Substitutions in a minibinder against a methylated-DNA-[protein]-cysteine S-methyltransferase DNA binding domain

The target was a methylated-DNA-[protein]-cysteine S-methyltransferase DNA binding domain-containing protein.

Target sequence: MTHLDKEDFRRGVYDVVRSIPYGRATSYGAIAKAIGYPNMSRLVGRVMGECNSTISGIPAHRVVNSQGVLSAKEAFGNSNEMQKLLEEEGVNIINDRIINWKKVFWDPTEELTIE

Starting binder, 79 residues: HKEARRLRKLAKKYLKKHMAARKELGLENVQEPEDADDIPEEELSPEERTARHYARKFATKQKKLIKLLLKMHREGLQQ

Predicted starting complex, target first:
């Protein structure tokens, strides 16, 4: 394999994001690690941007940065939509940051298929 | 459940091996460009060749395991 298969990368990202449980969130870096590309978190961010404009029904609001910050909130049409979607799931947010981030954080390499 | 735990442990093992190899090369925090695989091997330093080798080796193994885990997870959600 001499070239990154971008379609397979994108598909892997979507598959992980679809698996994030209600009321939990993960990070761009955790997704990148889970799909075998631990140092490509920037590309995960670009794929998530495409997701918001291309595919409905993917819980893109459950993907935040490694510190629990809603860094992608402007991609949701209005800047409050991402926060609203997370709050509807019981995730508390103050100043664009998830409260109790360690409890909310879902790491796919540790937690896939536990529950 | 037991098979899922085994696959998770194997996938995590390959991730750890990949990250350890990058750490030995001083590359642990370096973002990998999306077009890195397009660079001919002869244009890479020895360290970059080694890093690309391990990235491909462990990524391929990990990716297969993660795809299986994701499939099992989706099937568990559809009941």

Nothing was measured; all structures and effects described here are computed predictions.

Provided the binder carried Q62→S/K63→Y, the first trial, its predicted hold on the target loosened greatly. In helix 2, Q62 had hydrogen-bonded to the backbone of target K33 and A34, while K63 made a salt bridge with target D8 and a hydrogen bond to Y37. Serine may have been too short or tyrosine too bulky, but the variant could not be placed reliably. The starting design remained the current lead.

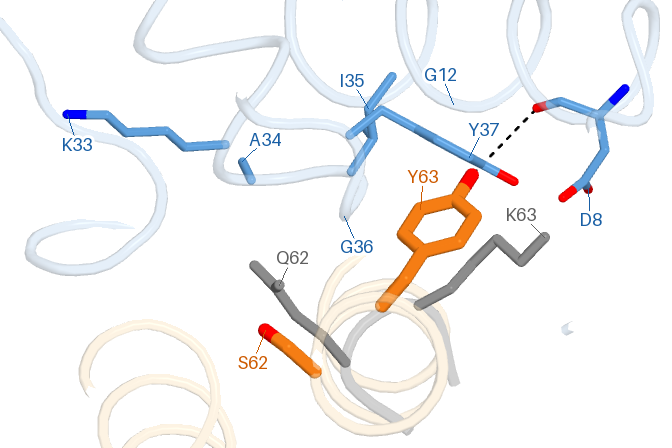
Q62→S/K63→Y near target D8, K33, A34 and Y37, with old side chains gray, new ones orange and target residues blue. Here and below, any dashes link polar atoms that lie close in one sampled model; only those that persist from model to model count as bonds in the text.

Following R22→P/E28→R, the modelled complex was far less stable. Both the helix 1 residue R22 and the loop backbone at E28 had hydrogen-bonded to target N39. No dependable arrangement emerged, plausibly because proline lacks arginine's hydrogen-bond donors and tends to disrupt helices.

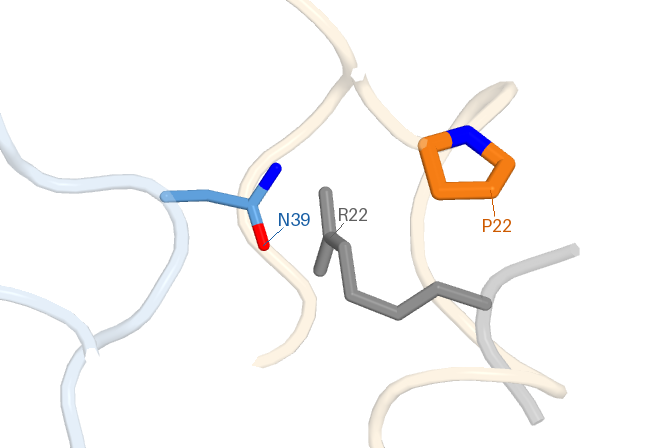
R22→P overlaid on the earlier pose, beside target N39.

When it came to E32→S/L69→F, predicted binding got worse. Binder E32 had bonded backbone to backbone with target N39, and L69 in helix 2 had rested against target L112. Serine could in principle keep a backbone bond, which casts suspicion on the larger phenylalanine, although the new contacts were uncertain.

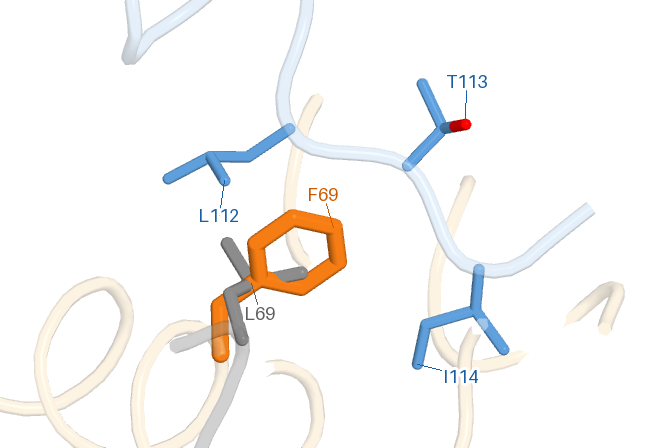
L69→F near target L112, T113 and I114.

With A59→K/T60→M present in helix 2, the binder's hold was expected to loosen. A59 had lain against target G36, whereas T60 had no lasting contact. The variant's position was unclear, and the loss could not be assigned to either substitution.

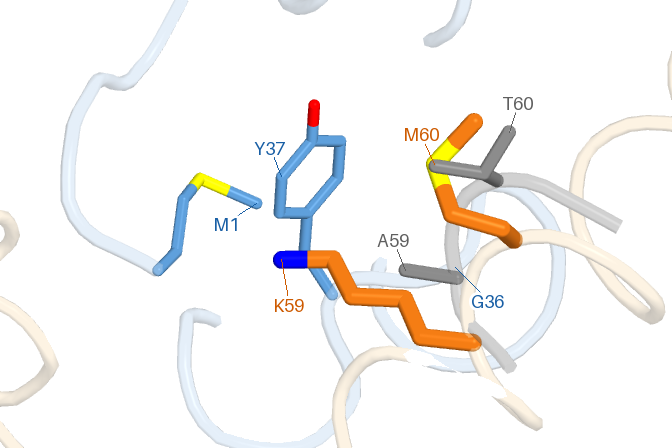
A59→K/T60→M near target M1, G36 and Y37.

After K12→E/L69→M, the computed complex was much less stable. K12 in helix 1 had formed a salt bridge with target E110, so glutamate probably turned attraction into repulsion. Methionine may also have disturbed the packing on target L112, but there was no trustworthy geometry to check.

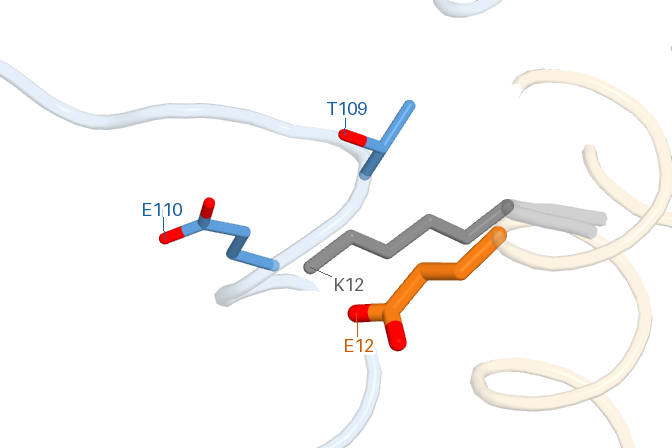
K12→E beside target T109 and E110.

As for Q31→V/P33→K in the loop, modelled binding got worse. Q31 had hydrogen-bonded to target S41 and the backbone of N39 and R42, while P33 only grazed target M40. Valine's side chain cannot make such bonds, and removing proline may have slackened the loop. The binding mode was unresolved.

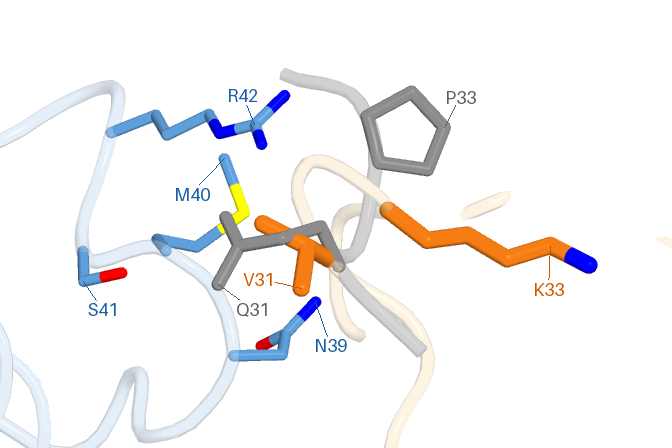
Q31→V/P33→K along target N39, M40, S41 and R42.

Provided Q31→I/K63→Y was present, the predicted hold loosened sharply. Isoleucine removed the amide that had bonded around target S41, and tyrosine replaced the lysine facing target D8 and Y37. No convincing fit was found. Both trials containing K63→Y lost heavily, suggesting that tyrosine suited this site poorly, though it was never tried alone.

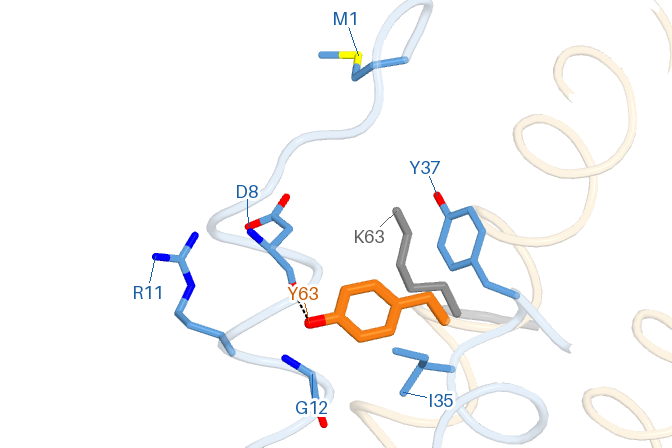
K63→Y among target D8, R11, I35 and Y37.

Following E34→Q/L70→I, the complex was predicted to be less stable. Loop residue E34 had made a salt bridge with target R46, and L70 in helix 2 had nestled against target D15, V16 and L112. Either the lost charge or isoleucine's different branching could explain the result, but the variant's placement was doubtful.

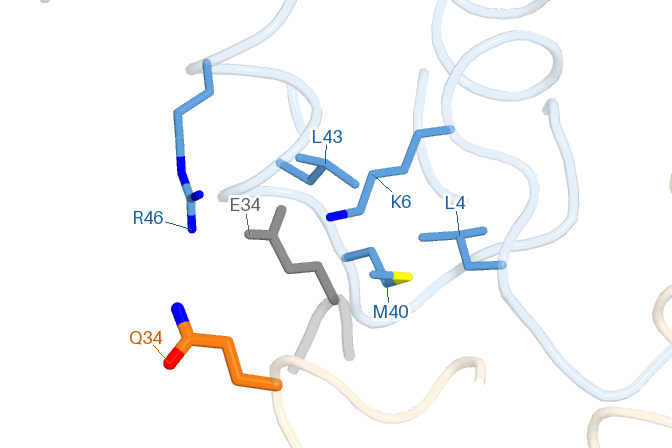
E34→Q overlaid on the earlier pose, near target K6, L43 and R46.

When it came to D37→E/I66→M, predicted binding got better, and this variant became the current lead. In the loop, D37 had touched target H3 and bonded to the L4 backbone, whereas E37 had no persistent partner. In helix 2, M66 lay against target A34 as isoleucine had. Nearby, binder K63 lost its salt bridge with target D8 but gained packing against I35, G36 and Y37, while binder R56 stopped packing against target T2. Flexible methionine may have let the helix settle differently, though neither substitution was isolated.

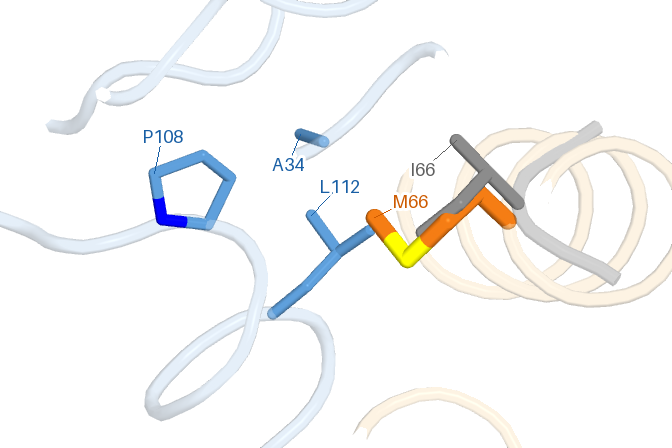
I66→M near target A34, P108 and L112.

With M19→A/D38→N added to that lead, the modelled hold loosened greatly. M19 in helix 1 had covered target P38, and loop residue D38 had leaned on target T2. Alanine offers much less nonpolar surface and asparagine removes a charge; with no reliable structure, either remained a possible cause.

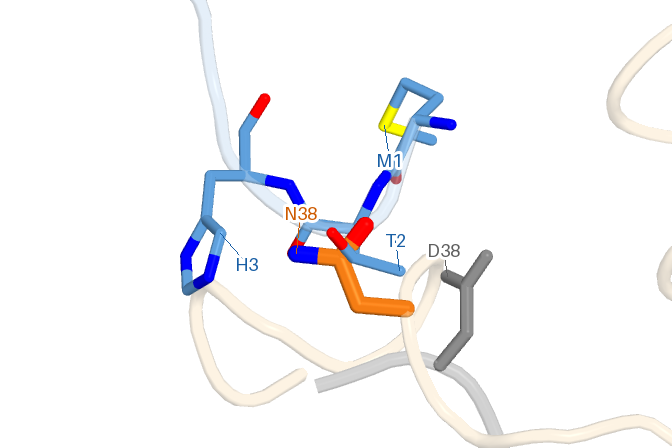
D38→N overlaid on the earlier pose, near target M1, T2 and H3.

Following V30→M/D38→E, the computed complex was about equally stable, and the current lead was kept. Loop position 30 only brushed target N39 with either side chain. E38 skimmed target M1 and T2, where D38 had packed against T2. These light contacts apparently tolerated substitutions that preserved nonpolar character and charge, respectively.

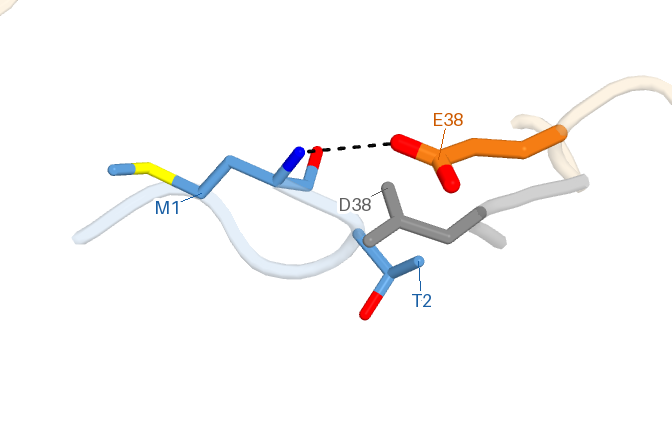
D38→E beside target M1 and T2.

As for M66→V/L70→K, predicted binding got far worse. These helix 2 residues had met a largely nonpolar target patch, M66 at A34 and L70 at D15, V16 and L112. Valine is shorter and less suited to helices, and lysine may have been costly to bury even near target D15. The new contacts could not be established.

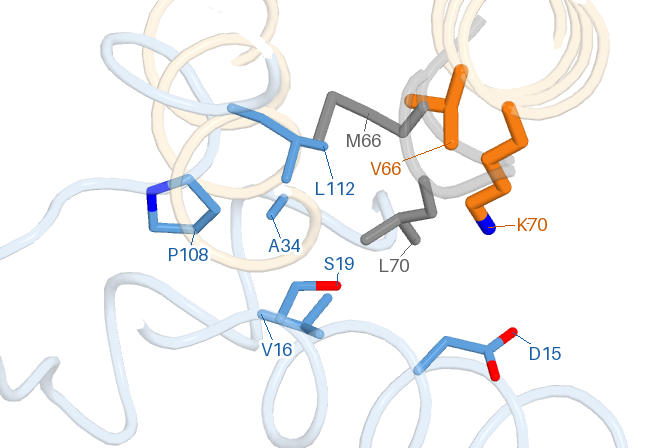
M66→V/L70→K overlaid on the earlier pose, near target D15, V16, A34 and L112.

Provided R56→M/M66→F was present, the hold was expected to loosen markedly. R56 in helix 2 had no regular target partner in the current lead, while M66 sat against target A34. A rigid ring may therefore have fitted poorly at position 66, although the variant had no well-defined pose to confirm this.

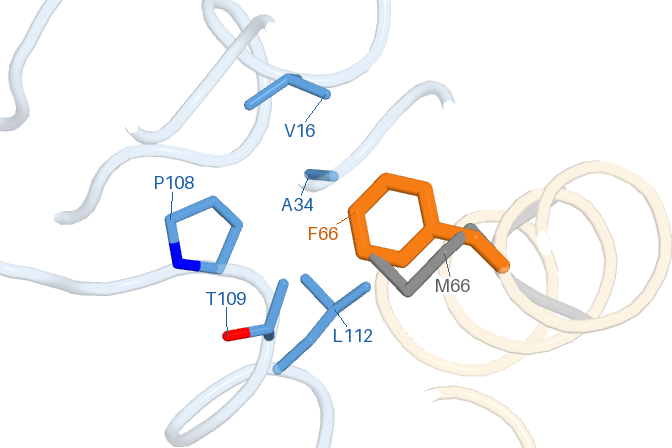
M66→F among target V16, A34, P108 and L112.

Following R8→K/G76→K, the modelled complex was far more stable, and both substitutions were carried forward. R8 in helix 1 had bonded to the backbone of target E110 and L112; K8 instead made a salt bridge with E110. Late in helix 2, where glycine had made no sustained contact, K76 lay against target E115 and bonded to the backbone of I114 and E115. Both lysines plausibly suited the target's acidic C-terminal region, so the credit could not be divided. Elsewhere, binder H18 traded packing on target P38 for a hydrogen bond to N39, and binder L15 and F58 gained contact with target P38 and G36, respectively.

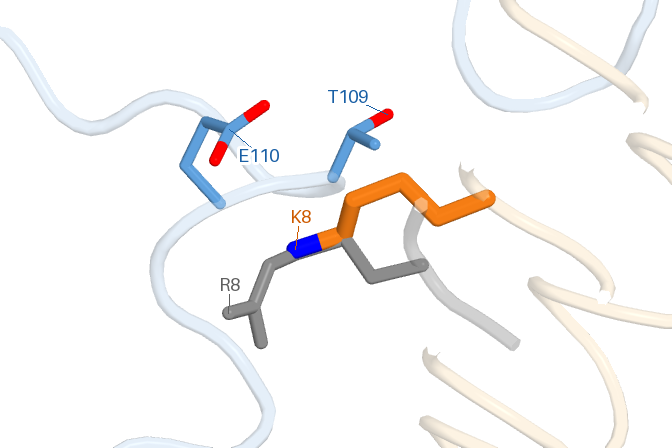
R8→K beside target T109 and E110, with the old binder overlaid on the new pose.

When it came to H18→N/F58→H, computed binding got much worse. F58 in helix 2 had spread across target K33, G36 and P38, but the smaller, more polar histidine kept no firm contact. In helix 1, N18 bonded to the backbone of target G36, where H18 had reached N39. Binder K8 also exchanged its salt bridge for backbone bonds. Lost aromatic packing probably contributed, though either substitution could have shifted the interface.

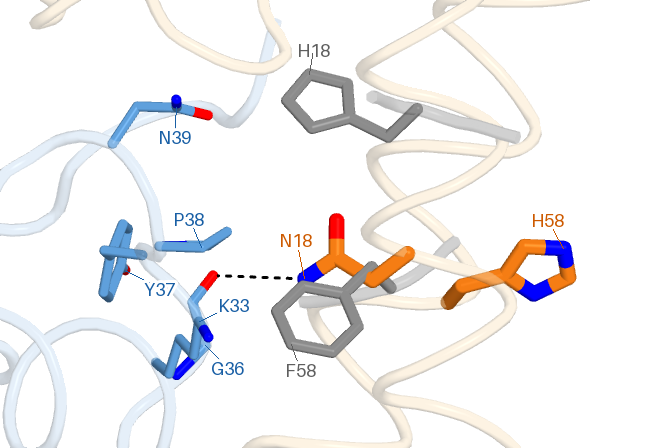
H18→N/F58→H near target K33, G36, P38 and N39.

With A4→V/A59→R present, the predicted hold tightened, and the variant became the current lead. Position 4 in helix 1 had no consistent contact before or after. A59 had by now only grazed target G36, whereas R59 bonded to its backbone and lay along G36 and Y37. Arginine's reach and hydrogen-bond donors made it the likelier contributor, although it was not tried alone.

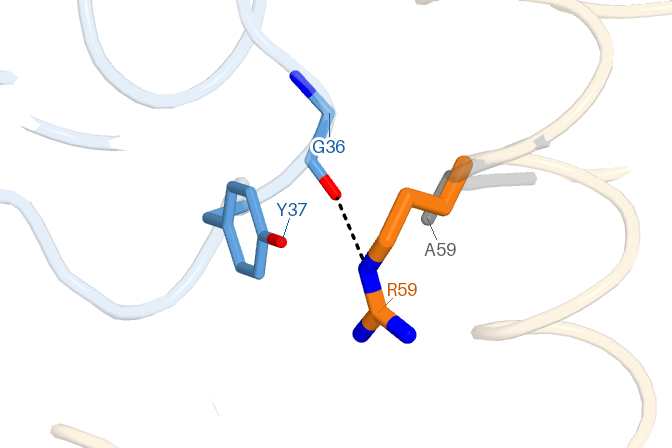
A59→R beside target G36 and Y37.

Following M66→K/M72→T in helix 2, the modelled complex was less stable. K66 gave up methionine's contact with target A34 for a salt bridge with D15 and packing against I35. T72 lost a faint contact with target T113, and binder Q62 lost a hydrogen bond to target T109. The new charge pair apparently did not make up for these losses.

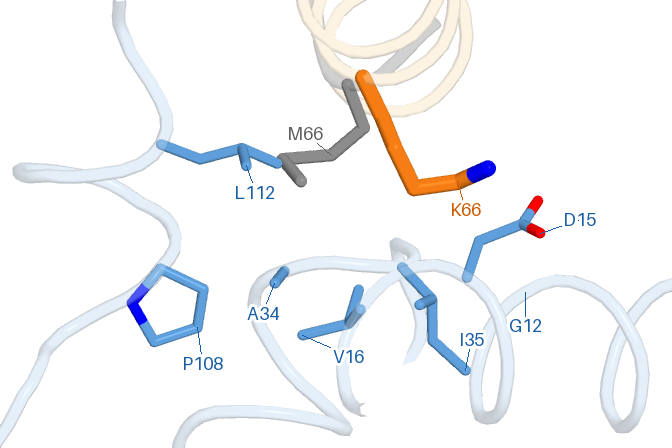
M66→K among target D15, A34, I35 and L112.

The best design overall carried A4→V/R8→K/D37→E/A59→R/I66→M/G76→K. It was predicted to bind far better than the starting design, with a confidently modelled interface.

Final sequence: HKEVRRLKKLAKKYLKKHMAARKELGLENVQEPEDAEDIPEEELSPEERTARHYARKFRTKQKKLMKLLLKMHREKLQQ

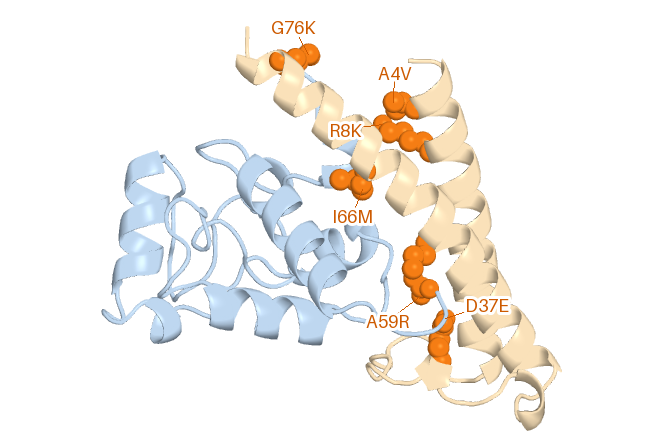
The final complex, with the target pale blue, the binder pale orange and side chains that differ from the start as orange spheres.

Overall, the predictions favored covering target K33 to P38 with nonpolar side chains at binder L15, F58 and M66, alongside long hydrogen-bond donors at R59, Q62 and K63. Binder H18, R22, Q31 and the E32 backbone supplied hydrogen bonds to target N39 through R42, and acidic E34 paired with target K6 and R46. Binder L69, L70 and H73 packed around target L112. Lysines at binder positions 8 and 76 were favored together near the target's acidic end, though only K76 retained a clear contact in the final model.

Because substitutions came in pairs, what to avoid was less certain. The predictions disfavored variants with tyrosine at binder position 63, proline at 22, glutamate at 12, nonpolar residues at 31, glutamine at 34 or smaller side chains at 19 and 58. They also went against every tested replacement of M66, L69 or L70, even one that added a salt bridge.